The surface that this nanobody covers on its target, a bacterial four helix bundle protein, is made mostly of helices, with a small contribution from a connecting loop. Charged and polar side chains lie there alongside a few hydrophobic ones.

Target sequence: MSGNSVKDYKDLIVWQRGIVLVKRIYQLTQNFPAEEKFGLISQMRRAAVSIPSNIAEGQARHTTQQFIQFLSIAEGSIAELDTQLIVAVELGYCTKAESNDSFVLITELRKMLSTLRKKLSH

Starting nanobody sequence: QVQLQESGGGLVQAGGSLRLSCTTSGFTFSTYHLSWFRQAPGEEREFVGRINPSGSDTRYADSVKGRFTISRDNAKNTFYLQMNSLKTEDTAVYYCAADNPDPWEVYWGQGTQVTVSS

All structures and outcomes here are computed predictions, and none is an experimental measurement. Residues are numbered sequentially along each chain, without an antibody numbering scheme. Each step makes one or two replacements in the running best, initially the starting nanobody.

The first step, R50K+P101L, is strongly disfavored by the calculation. Binder R50, in CDR2, originally lies against target E98 and forms a salt bridge with it, while the backbone of P101, in CDR3, hydrogen-bonds to target K96. The variant cannot be placed reliably on the target, and the effects of its two replacements cannot be separated.

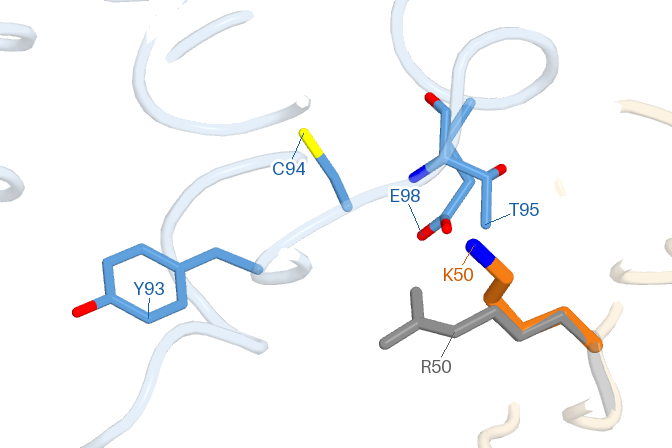
R50K is overlaid on the earlier pose, with the old side chain gray, the new one orange, and target Y93, C94, T95 and E98 blue. The close-ups each come from a single predicted structure, whose polar contacts are dashed; a bond that most other predictions lack is treated as absent in the text.

D99Y+W104F, in CDR3, is predicted to be highly damaging. Binder D99 rests against target K96 and A97 and hydrogen-bonds to their backbone, and W104 covers target V89, K96 and F103. No dependable pose emerges afterward. Losing the carboxylate, shrinking the aromatic ring, or both could be responsible.

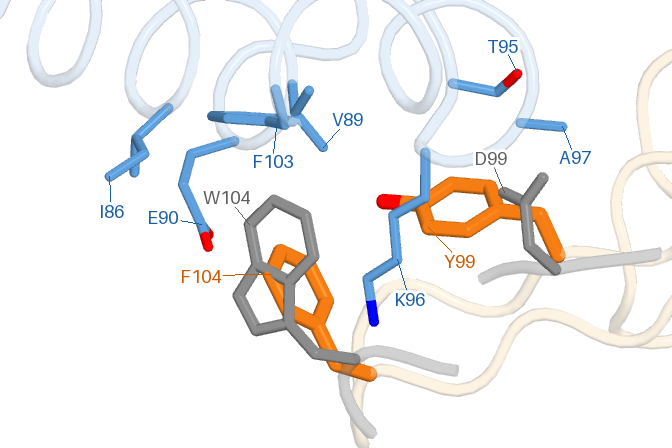
D99Y+W104F is overlaid on the earlier pose beside target I86, V89, E90, T95, K96, A97 and F103.

S35K, in CDR1, is expected to reduce affinity sharply. The serine only grazes target T95 and A97, and the lysine variant's position on the target is uncertain. A long, charged side chain may simply have no room here.

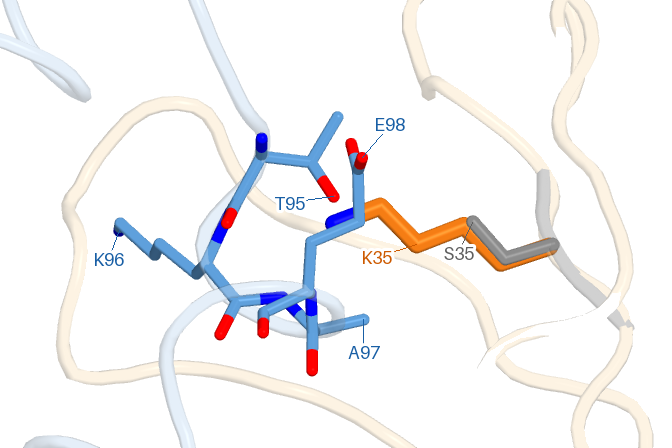
S35K is overlaid on the earlier pose near target T95, K96, A97 and E98.

D102Y, in CDR3, is expected to give a weaker binder. The aspartate makes only marginal contact with target K96, and the tyrosine variant has no well-defined pose. A lost attraction to that lysine is plausible, though the contacts do not establish it.

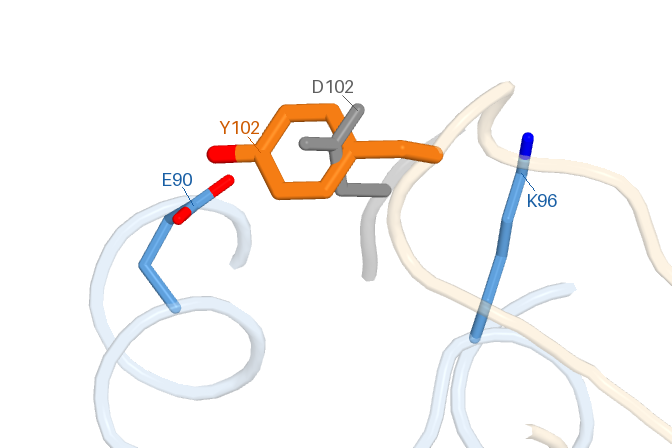
D102Y is shown with target E90 and K96.

D99Y alone is predicted to destabilize the complex severely. The compact aspartate, hydrogen-bonded to the backbone of target K96 and A97, gives way to a bulky ring, and again no reliable pose results. This replacement therefore suffices for a large penalty, leaving the effect of W104F unknown.

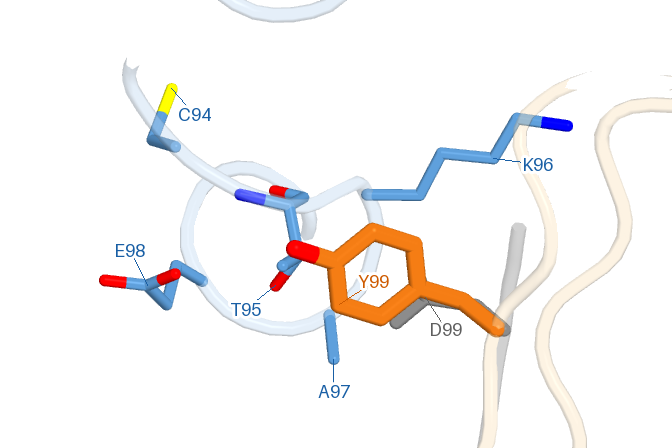
D99Y is overlaid on the earlier pose along target C94 through E98.

R59E+D102S is heavily disfavored by the calculation. Binder R59, in CDR2, donates a hydrogen bond to the backbone of target N31, and D102 brushes target K96. Glutamate reverses the arginine's charge and cannot donate that bond, but with two replacements and an uncertain pose, the cause remains open.

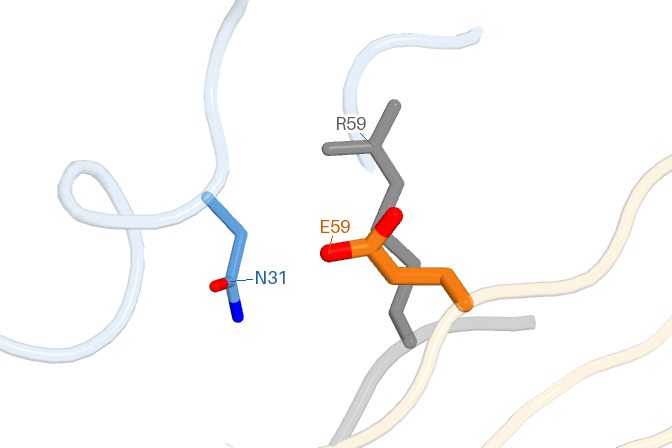
R59E is shown with target N31.

A97V+P103S, in CDR3, is predicted to be advantageous and becomes the running best. Binder residue 97 skims target A97 as either alanine or valine. P103 has a backbone hydrogen bond to target K96, whereas S103 makes no persistent contact. Elsewhere, binder D99 settles against target T95 and W104 reaches target I86, while R45 loses its links to target R24 and D101, and V106 leaves target A97. The pair may reseat the loop, but neither replacement can be credited alone.

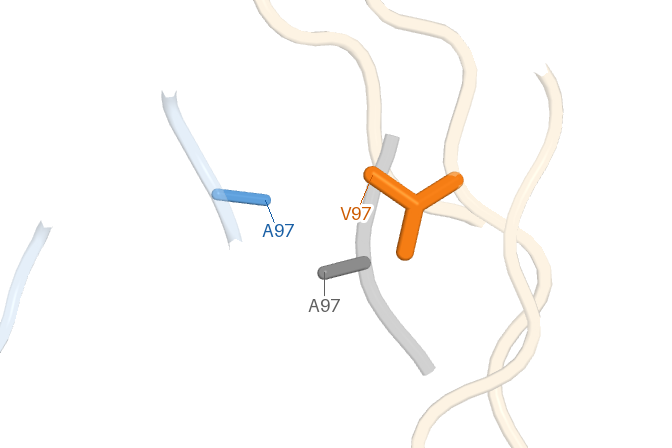
Binder A97V is shown with target A97.

P101D is expected to enhance affinity and is carried forward. In the running best, the proline only grazes target E90; the aspartate forms a backbone hydrogen bond to target K96. In the binder framework, E44 gains a salt bridge to target R17, and R45 recovers its backbone bond to target R24 and salt bridge to target D101. Hydrogen bonds from binder R50, R59 and D99 to target Y93, N31 and T95, respectively, are lost. Removing the proline ring may let the loop fit better around the lysine, whose charge also complements aspartate.

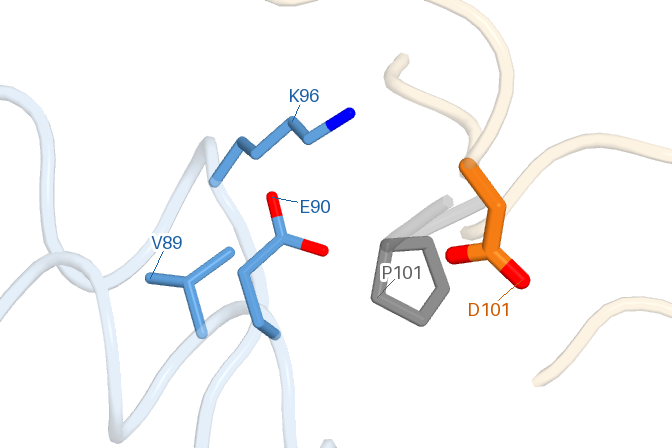
P101D is shown with target V89, E90 and K96.

V106I, in CDR3, is predicted to be tolerated, with essentially no change, so the running best keeps valine. Both side chains lie against target K96 and A97. Isoleucine also reaches target N100, and binder R59 regains its bond to target N31. There seems to be room for the extra carbon but little reward for it.

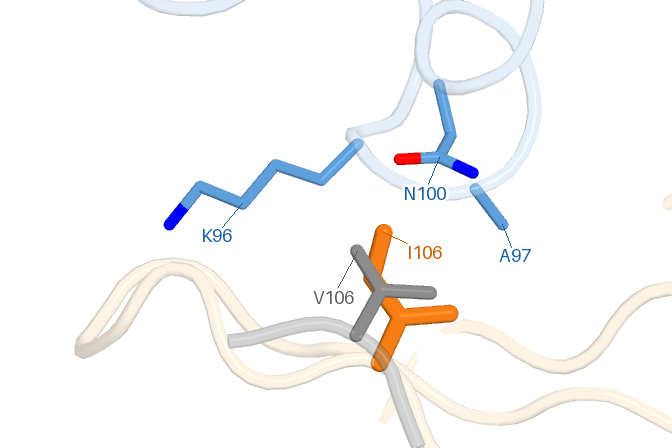
V106I is shown with target K96, A97 and N100.

L34G, in CDR1, is favored by the calculation and joins the running best. Neither residue has lasting contact with the target, so the effect is presumably indirect. In the binder framework, F37 gains contact with target E98 and W108 hydrogen-bonds to target N100. Meanwhile binder H33 leaves target T95, E44 loses target R17, and R45 loses its backbone bond to target R24. This exchange does not clearly explain the improvement.

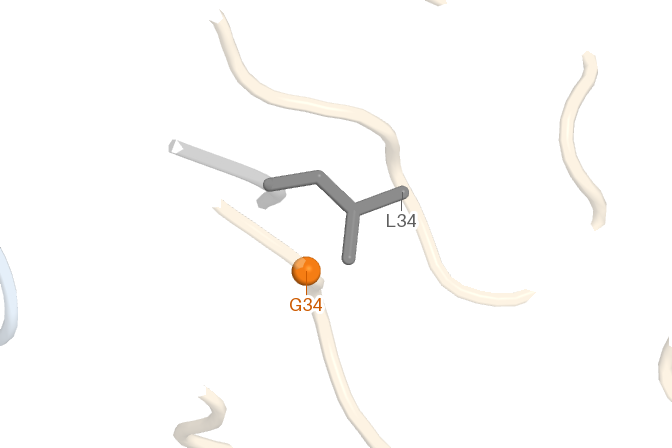
L34G is shown with no target residue close enough to draw.

Binder D101G is predicted to destabilize the complex greatly. This position's backbone hydrogen bond to target K96 disappears and the nanobody shifts. Binder W104 loses target I86, V106 loses target N100, and R50 takes over from R59 in the salt bridge to target E98. Since glycine could form the same backbone bond, added flexibility or lost charge is a plausible cause.

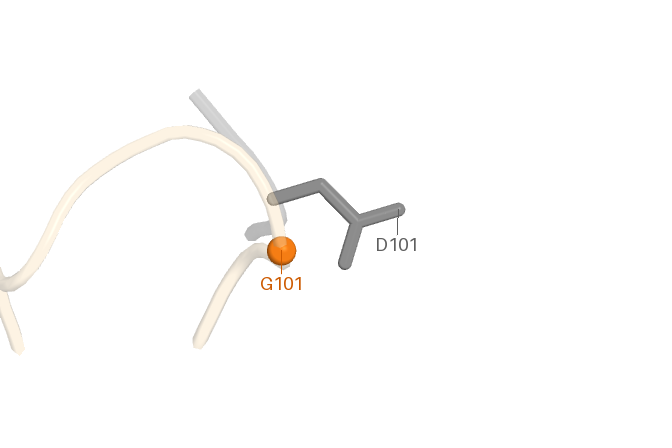
D101G is shown with the old binder overlaid on the new pose and no target residue close enough to draw.

W104V is expected to make a much weaker binder. Tryptophan spans target I86, V89, K96 and F103, whereas valine holds no steady contact and the binder moves to a different pose. A short, branched side chain probably cannot reach across the largely nonpolar patch that the broad indole ring covers.

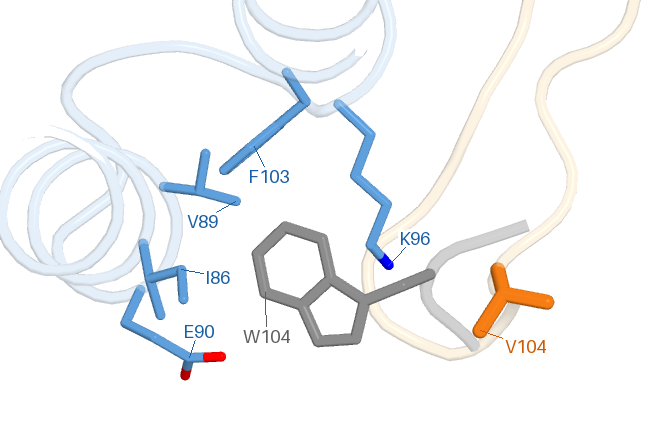
W104V is shown with target I86, V89, E90, K96 and F103.

Binder N100W, in CDR3, is predicted to be very damaging. Its backbone hydrogen bond to target K96 survives, so the local contact does not explain the result. New polar contacts appear elsewhere, but binder W104 and V106 lose target I86 and N100, respectively, suggesting that the large ring disturbs the loop.

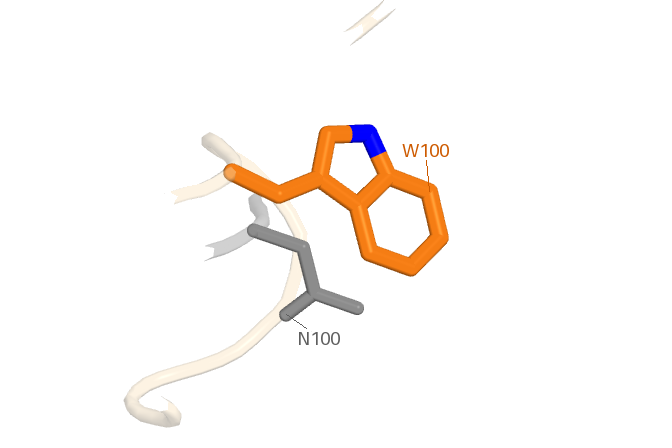
N100W is shown with no target residue close enough to draw.

D99E is expected to reduce affinity substantially. In the running best, the aspartate simply rests against target K96. Glutamate adds contact with target T95 and hydrogen bonds to the backbone of target K96 and A97, yet binder W104 loses target I86, and both V106 and W108 lose target N100. Together with D99Y, this suggests that residues larger than aspartate fit poorly, even when the charge is preserved.

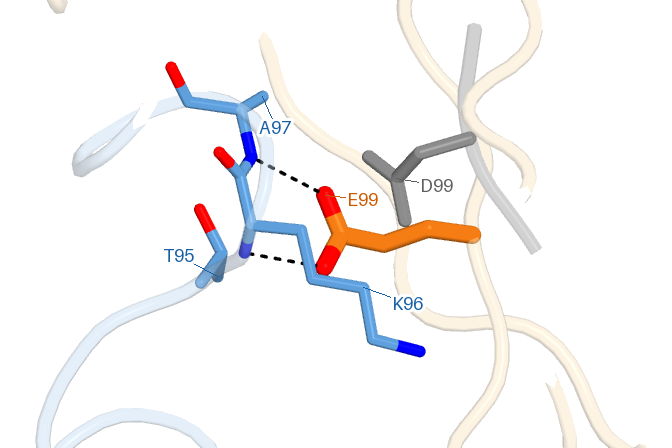
D99E is shown with target T95, K96 and A97.

Binder D101P, which restores the starting residue, is strongly disfavored by the calculation. The backbone hydrogen bond to target K96 dwindles to a glancing contact, binder V106 and W108 lose target N100, and R59 loses its salt bridge to target E98. New contacts from binder H33 and R50 evidently do not compensate. Proline may constrain this loop too much and glycine too little, and neither supplies a negative charge.

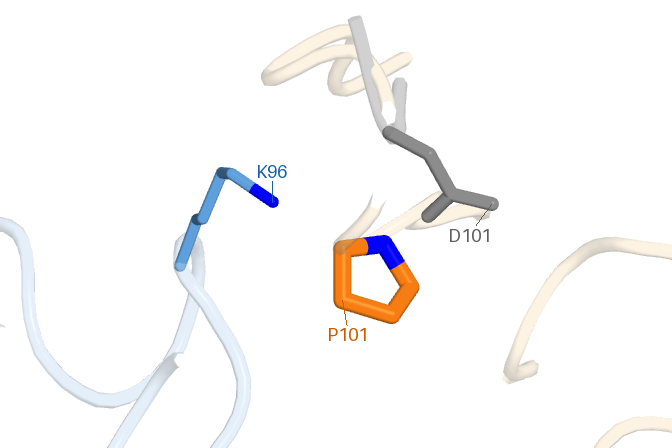
D101P is shown with target K96.

R50K+W104Q is predicted to be severely damaging. Beforehand, binder R50 leans on target T95 and W104 covers target I86, V89, K96 and F103; afterward, no trustworthy pose is found. Polar glutamine seems a poor substitute for the indole, but R50K is never tested alone and may contribute.

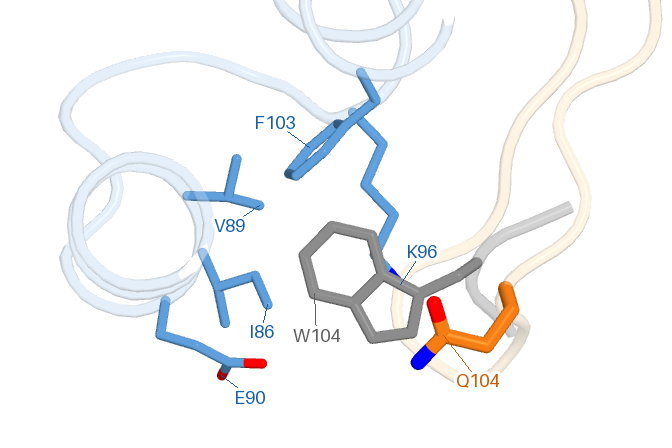
W104Q is overlaid on the earlier pose beside target I86, V89, E90, K96 and F103.

S103G is expected to reduce affinity greatly. In the running best, the serine has a backbone hydrogen bond to target K96, and glycine keeps it. Despite gains elsewhere, binder F37 loses target E98, and V106 and W108 lose target N100. As proline also serves here in the starting design, the penalty may reflect glycine's flexibility more than the missing hydroxyl.

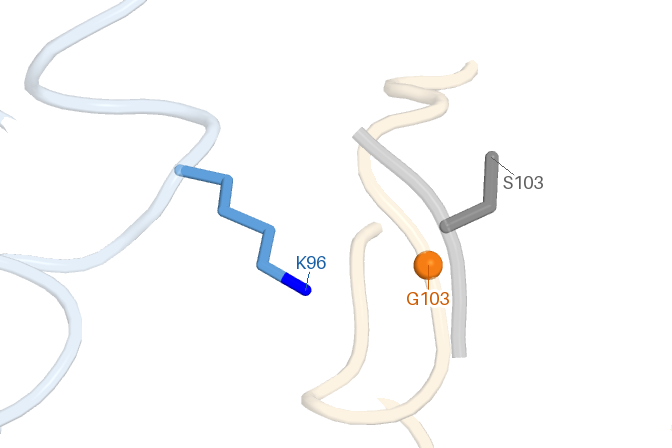
S103G is shown with target K96.

The best design of the series carries L34G+A97V+P101D+P103S. It is expected to be a much stronger binder than the start, although its interface is predicted with only moderate confidence.

Final nanobody sequence: QVQLQESGGGLVQAGGSLRLSCTTSGFTFSTYHGSWFRQAPGEEREFVGRINPSGSDTRYADSVKGRFTISRDNAKNTFYLQMNSLKTEDTAVYYCVADNDDSWEVYWGQGTQVTVSS

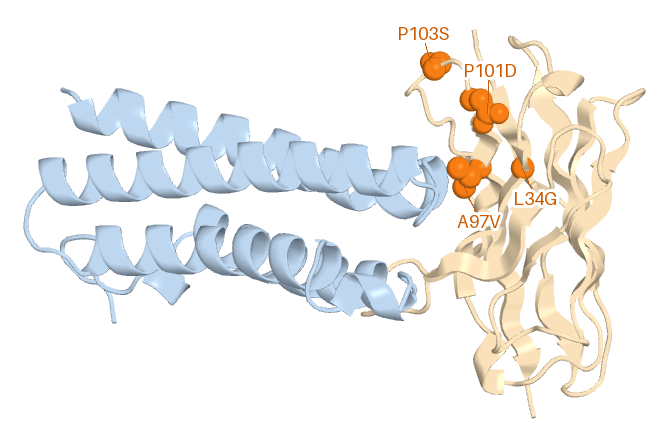
The whole final complex is shown with the target pale blue, the binder pale orange, and side chains that differ from the start as orange spheres.

Against this target, the predictions favor a CDR3 that gathers around target K96, hydrogen-bonding to it through the backbone of binder N100, D101 and S103 and flanking it with D99, W104 and V106. They favor a broad tryptophan at binder position 104 over target I86, V89 and F103, compact aspartates at 99 and 101, asparagine at 100, and either valine or isoleucine at 106. Glycine at 34 and the combination of valine at 97 with serine at 103 appear to help indirectly. Around this center, binder E44, R45 and R59 form modelled salt bridges with target R24, D101 and E98, respectively, while F37 lies against target A97 and E98, R50 meets target T95, and W108 hydrogen-bonds to target N100.

In the binder, the predictions argue against lysine at 35, larger residues at 99, bulky aromatics at 100 or 102, glycine at 101 or 103, proline at 101, and a small side chain at 104. They favor preserving the fit of the whole loop over adding contacts at any one position.